Mutating a minibinder against an HTH arsR-type protein

The target was a bacterial HTH arsR-type domain-containing protein.

Target sequence: MRLREDVKRMKALTDENRLAIMLALQHGEKCGCDLLEELNISQPTLSHHMKILANSGLVDYYKEGRWIYYSISAKGVQAFRDMIAFYARCDCETNGNIACGRENK

Starting binder sequence: SRALMEAAVLNKVLALKARANELIARLENGDKAAIKPLQEIIAELERLDADPYASEDAEDIIQDLITEIHKKIDYYRQQ

Modelled complex:
């Protein structure tokens, strides 16, 4: 159950357009029109990716009038970071040195 | 039975994937008439994704396939 759910969440970021959307949102919310122009993608493509990102919890959205505004979810990003830290945890320290990598030989 | 119903949905998804791959190949060879049939496949995939017998395996295939179809349409529409 948990492994499958976490795989689904991680897959939200396994696409170049979804990574670009996250980068575009790093400095504040944007409307869909801004994202279409910045990313040079079609509206159906944007809508598809935003559904995936919202379902993963990484992006929030709201409608104001006829416009949809998107932003990074701080709560969702923190949950994602916690998930990565859980699977990337390393307790392989040896007598005063970290031995998980190849550096410091 | 539930297993038979889930298999039927998955088979429909796999058939649509085969058709989409054929149409993508036509699009890659410059046949922009493949775009509309690919958009129709996206619509059918979205319907199957909402099917109560869409297993998690079927839903994973659907999501990846829709992503690929959008990518190909956007790229080759610009060519």

Every structure and binding outcome described here was predicted by computation, and none was measured.

The first candidate changed the binder's third helix: D to G at position 60, D to I at 64, I to A at 66 and H to E at 70. Predicted binding worsened greatly, so the starting design remained the baseline. Binder D64 had formed a salt bridge with target K11, which D60 grazed. Binder I66 had rested against target H48, and H70 against target P44, T45 and H48. The mutant could not be placed reliably, leaving its contacts unknown.

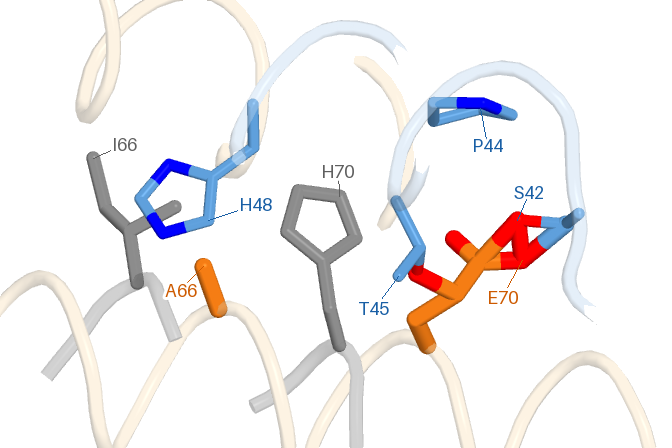
H to E at position 70 and I to A at 66, with old side chains gray, new ones orange, and target S42, P44, T45 and H48 blue. In every panel, a dashed line is a polar contact in that particular model; the discussion ignores those that don't recur across predictions.

With Q to M at position 63 and H to Y at 70, the binder was predicted to hold the target more firmly. Binder M63 kept glutamine's contact with target I52 and also reached target K11, while Y70 covered the same patch as histidine. Methionine's flexible, nonpolar chain may have suited isoleucine and the hydrocarbon stem of lysine, although neither mutation was tested alone. This candidate became the baseline.

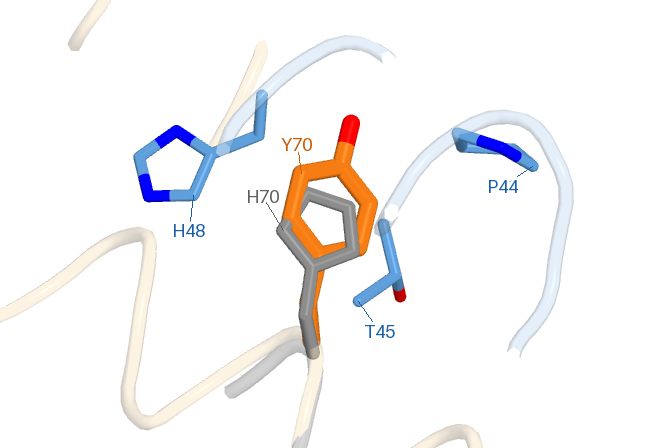
H to Y at position 70, beside target P44, T45 and H48.

For E to G at position 59 and Y to F at 70, the computed result was much weaker binding. Glycine removed the charge that had paired with target K8 and may have loosened the helix. Phenylalanine lacked the hydroxyl of the tyrosine that had lain on target P44, T45 and H48. No dependable arrangement of the complex emerged, and both mutations were dropped.

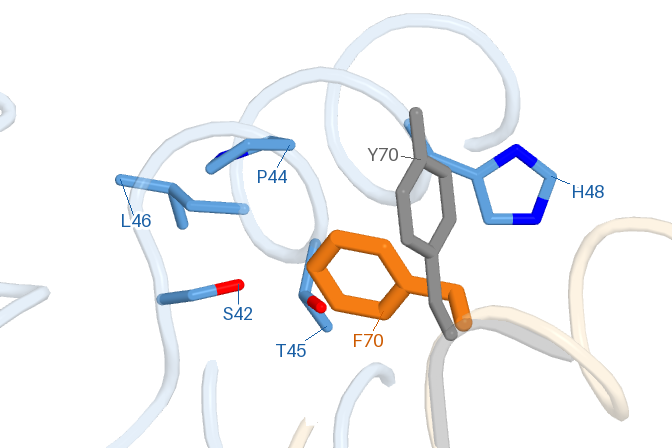
Y to F at position 70, overlaid on the baseline pose near target P44, T45 and H48.

The next candidate combined D to L at position 57, M to G at 63 and Y to I at 70. Its predicted effect on binding was strongly unfavorable, and the baseline stood. It gave up an acid paired with target R4, a side chain touching target K11 and I52, and the ring over target P44, T45 and H48. Any of these losses could have mattered, but the model left the mutant's position unresolved.

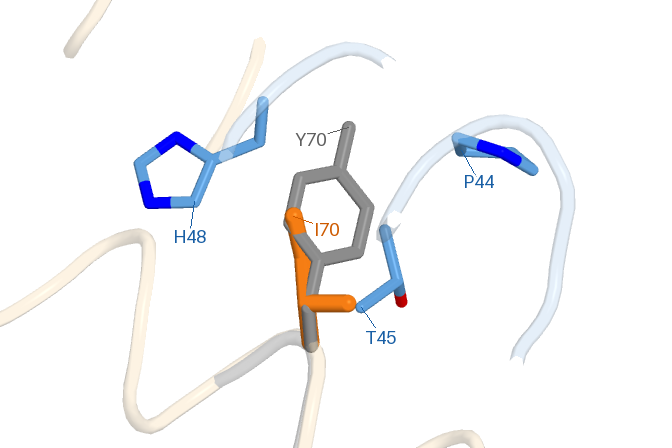
Y to I at position 70, overlaid on the baseline pose with target P44, T45 and H48.

Carrying D to Y at position 60, T to W at 67, Y to Q at 70 and D to Q at 74, the modelled complex appeared far less stable than the baseline. Binder D60 had paired with target K11, T67 had hydrogen-bonded to target H48, and D74 to target S42 and T45. Tryptophan may have been too bulky for threonine's place, and the ring at 70 was gone too. The candidate had no trustworthy pose to check this against and was discarded.

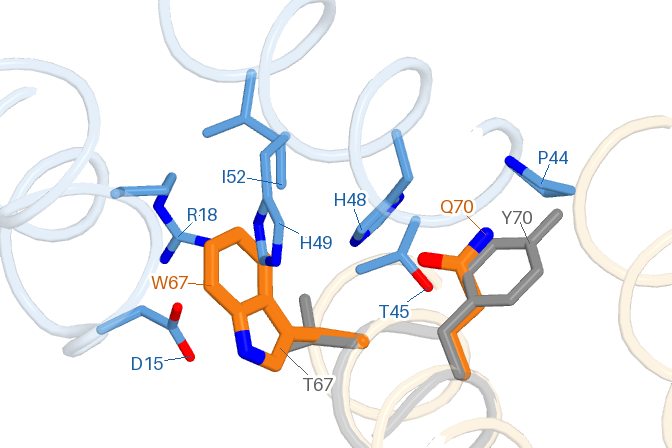
T to W at position 67 and Y to Q at 70, superimposed on the baseline pose near target R18, P44, T45 and H48.

Another candidate brought E to W at position 59, D to W at 60, D to H at 74 and Q to T at 78. The predicted verdict was a severely impaired binder, which was not kept. Large neutral rings replaced the acids paired with target K8 and K11, and histidine replaced the aspartate bonded to target S42 and T45. Binder Q78 had only brushed target N40. Lost polar contacts were a plausible cause, though the new interface could not be resolved.

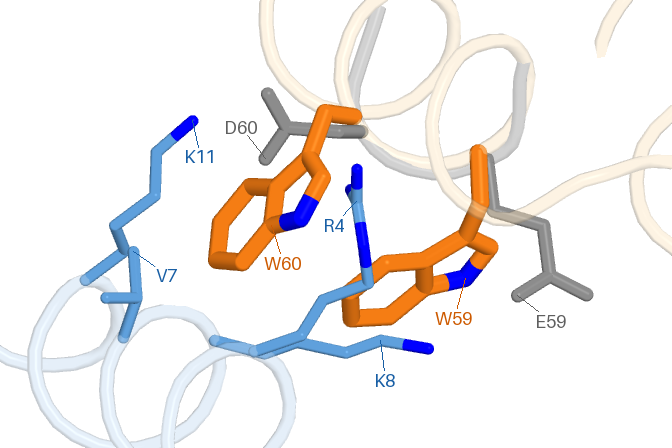
E to W at position 59 and D to W at 60, overlaid on the baseline pose beside target R4, K8 and K11.

Binding with D to Q at position 57, I to T at 66, T to I at 67 and D to M at 74 was predicted to worsen sharply. Binder D57 had paired with target R4, and I66 had leaned on target H48. The nonpolar side chains at 67 and 74 were poorly suited to replace hydrogen bonds to target H48, S42 and T45. No convincing bound structure was found, and the baseline was unchanged.

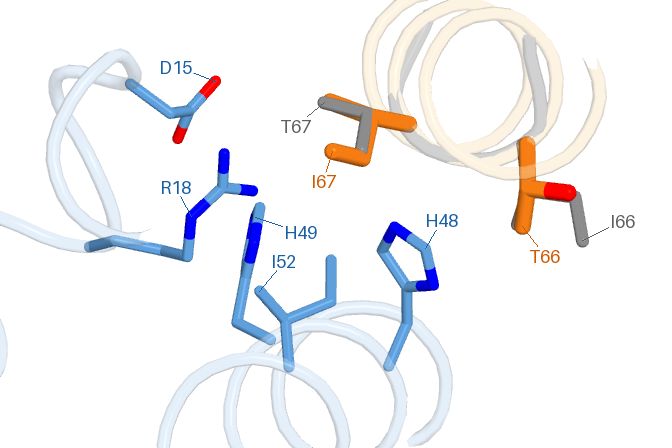
I to T at position 66 and T to I at 67, superimposed on the baseline pose near target R18, H48 and H49.

With M to D at position 63, I to G at 66 and Y back to H at 70, the binder held the target more firmly in the prediction. Binder D63 still touched target I52, and gained a salt bridge with target K51 and a backbone hydrogen bond to target H48. Binder H70 covered tyrosine's patch. Some packing was lost: G66 scarcely reached target H48, and binder E56 and D60 no longer pressed against target R4 and K11, respectively. The new polar contacts may have outweighed this. All three mutations entered the baseline.

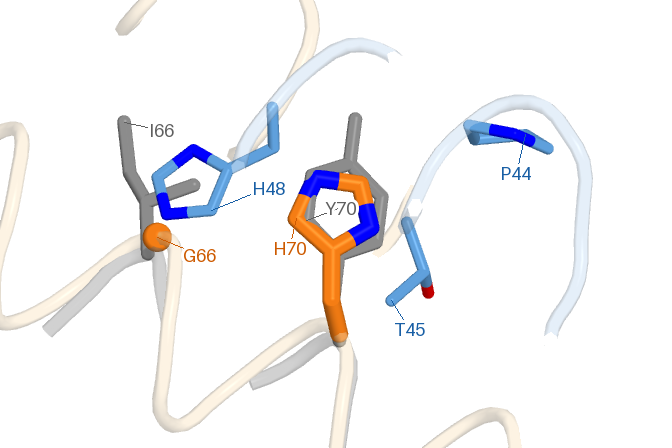
I to G at position 66 and Y to H at 70, with target P44, T45 and H48.

For E to V at position 59 and G to S at 66, computation gave weaker binding. Binder V59 merely grazed target K8, where glutamate had made a salt bridge. Serine, like glycine, hardly touched target H48, and binder D63 lost its backbone hydrogen bond to that residue. Polar contacts seemed to have been surrendered for nothing in return, and the baseline stayed.

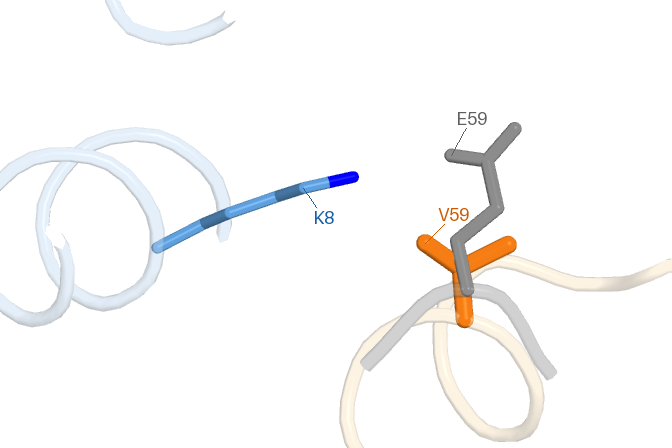
E to V at position 59, next to target K8.

The mutations L to E at position 4, D to E at 63 and H to Y at 70 had a strongly unfavorable predicted effect and were dropped. Position 4, in the binder's first helix, made no lasting target contact either way, and Y70 kept histidine's partners. Binder E63 still touched target I52 but lost the bonds to target K51 and H48. Since tyrosine had been tolerated earlier, glutamate's extra length at 63 was a reasonable suspect, though an effect of E4 on the binder's fold could not be excluded.

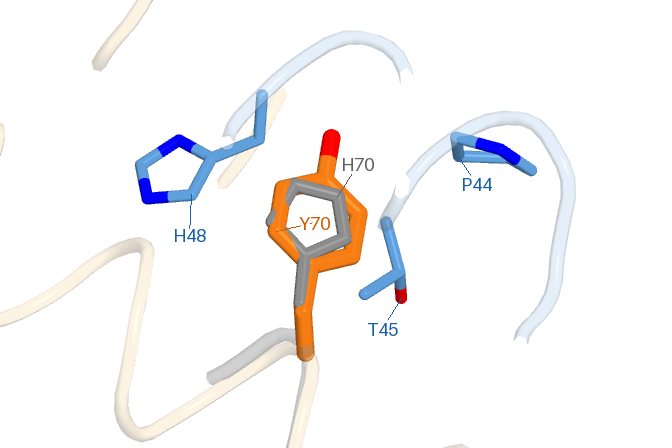
H to Y at position 70, shown against target P44, T45 and H48.

Carrying D to P at position 49, D to L at 63 and D to E at 64, the modelled complex appeared much less stable than the baseline. Binder positions 49 and 63 both lost their salt bridges to target K51, and proline may have disturbed the second helix. Binder L63 still met target I52, and E64 still paired with target K11. New contacts elsewhere, including a bridge from binder E46 to target K51, apparently did not compensate. The candidate was set aside.

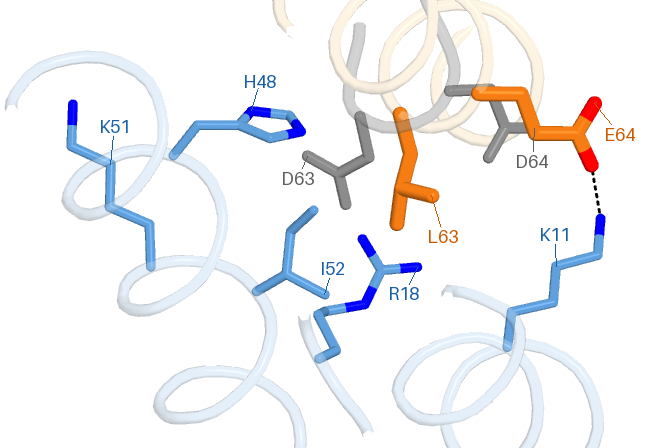
D to L at position 63 and D to E at 64, among target K11, H48, K51 and I52.

Next came Q to E at position 39, I to V at 61, T to D at 67 and I to M at 69. The predicted verdict was an improved binder, which became the baseline. In the preceding baseline, T67 had hydrogen-bonded to target R18 and H48 and touched target H49. Aspartate kept the H48 bonds and formed a salt bridge with R18. That pairing may have outweighed the lost H49 contact, the nearby negative charge of target D15, and the loss of binder D63's backbone bond to H48. The other mutated residues had no steady target partners but could have contributed indirectly.

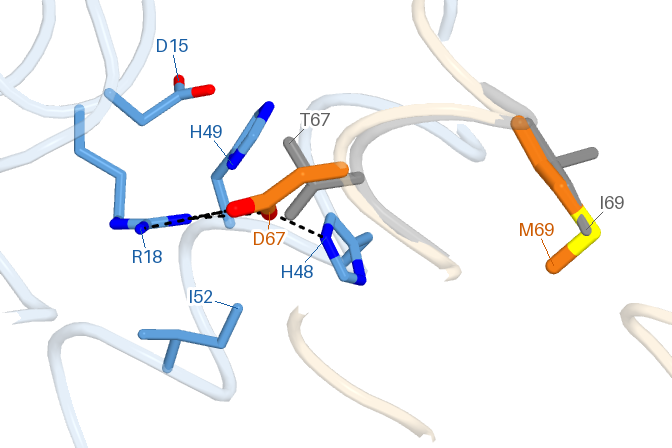
T to D at position 67 and I to M at 69, with target D15, R18, H48 and H49.

Binding with E to A at position 59, D to N at 60, I to T at 62 and H to N at 70 worsened in the prediction. Binder E59 and D60 had both paired with target K8, which their neutral replacements only skimmed. Position 62 lost a faint touch on target K51, and N70 reached target T45 but no longer P44 or H48. New packing of binder E56 on target K8 apparently fell short of repaying these losses, and the baseline was retained.

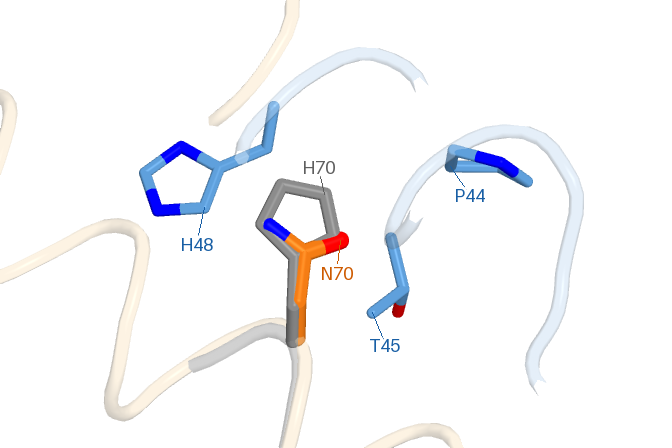
H to N at position 70, beside target P44, T45 and H48.

With D to K at position 49, H to N at 70 and D to E at 74, the binder was expected to hold the target far less firmly. Lysine put a positive charge where an acid had paired with target K51, asparagine removed the ring at 70, and glutamate lengthened the side chain that had bonded to target S42 and T45. Repulsion and poorer fit were both possible, but the mutant's placement was too uncertain to tell. None of these mutations was kept.

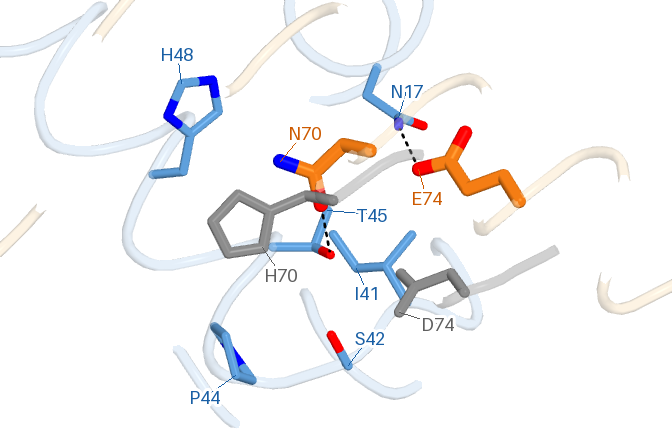
H to N at position 70 and D to E at 74, near target S42, P44, T45 and H48.

For D to Y at position 49, E to D at 59 and H to R at 70, the computed binding was much weaker, leaving the baseline in place. The mutations removed an acid facing target K51, shortened one facing target K8, and exchanged the compact ring on target P44, T45 and H48 for a long, positive chain. Without a reliable pose, the contacts could not show which mattered most.

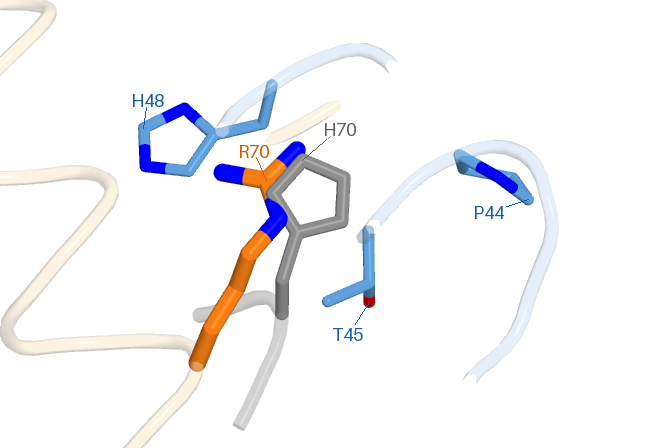
H to R at position 70, with target P44, T45 and H48.

The predicted effect of G to S at position 66 with D to S at 74 was strongly unfavorable, and neither was carried forward. Position 66 again barely reached target H48. Binder S74 lost aspartate's hydrogen bonds to target S42 and T45, probably because it was too short. Farther away, binder E59 lost its bridge to target K8 and binder D63 its packing on target I52, suggesting that D74 had helped seat the whole helix.

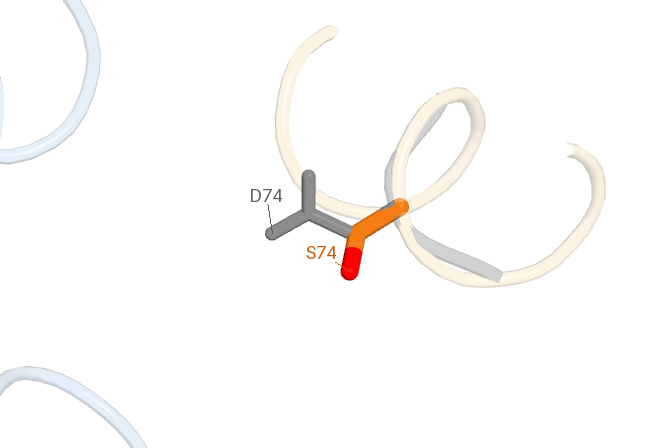
D to S at position 74, with the old binder overlaid on the new pose and no target residue near enough to draw.

Carrying P to E at position 37, D to M at 63 and H to F at 70, the modelled complex appeared far less stable than the baseline, which was kept. Position 37 made no steady target contact, and F70 retained histidine's partners. Binder M63 touched target K11 and I52 but could not form the salt bridge with target K51. That loss or the less polar ring may have hurt, though M63 had belonged to an earlier improvement, and the contacts did not fully explain so large a decline.

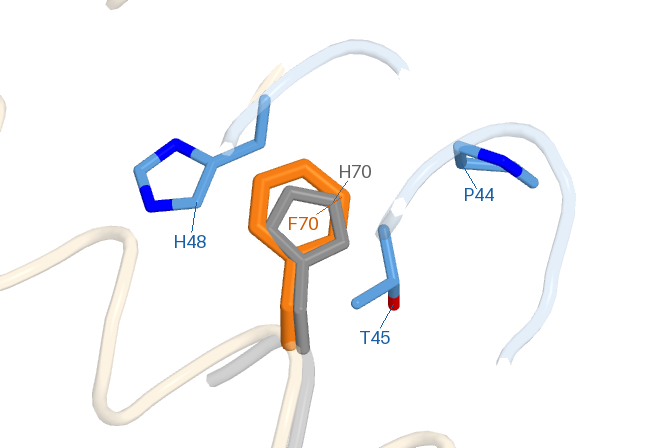
H to F at position 70, against target P44, T45 and H48.

The best design overall was the candidate that introduced D67, and its predicted binding was far better than that of the starting design. It carried Q to E at position 39, I to V at 61, Q to D at 63, I to G at 66, T to D at 67 and I to M at 69.

Final binder sequence: SRALMEAAVLNKVLALKARANELIARLENGDKAAIKPLEEIIAELERLDADPYASEDAEDVIDDLGDEMHKKIDYYRQQ

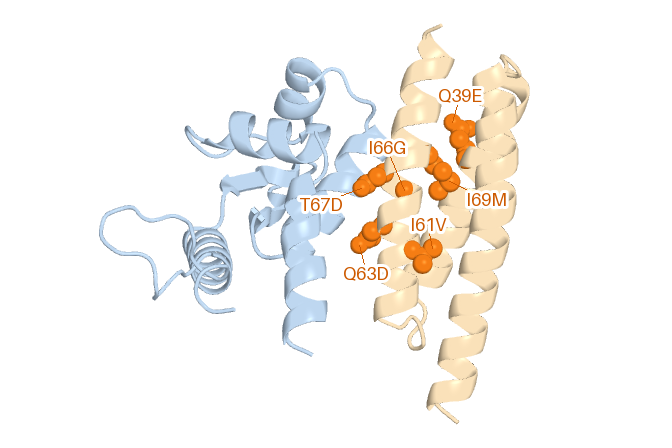
The whole final complex, with the target pale blue, the binder pale orange, and side chains that differ from the start as orange spheres.

Because mutations always came in groups, the preferences at individual positions remained inferences. The predictions favored an acidic face on the binder's third helix, matched to the target's positive residues: E59 and D60 for target K8, D64 for target K11, D67 for target R18, and D63, joined by D49 from the second helix, for target K51. They also favored hydrogen bonds from binder D67 to target H48 and from binder D74 to target S42 and T45. At position 70, the better designs had a ring with a polar group, histidine or tyrosine, lying across target P44, T45 and H48. Position 66 needed no large side chain in designs with D63.

The predictions disfavored candidates that stripped these acids of their charge, put a hydrophobic residue at 67, or had phenylalanine or a non-aromatic residue at 70. Even exchanges between aspartate and glutamate, at 59, 63, 64 or 74, occurred only in poorer candidates, suggesting that this target favored acids of the right reach as well as the right charge.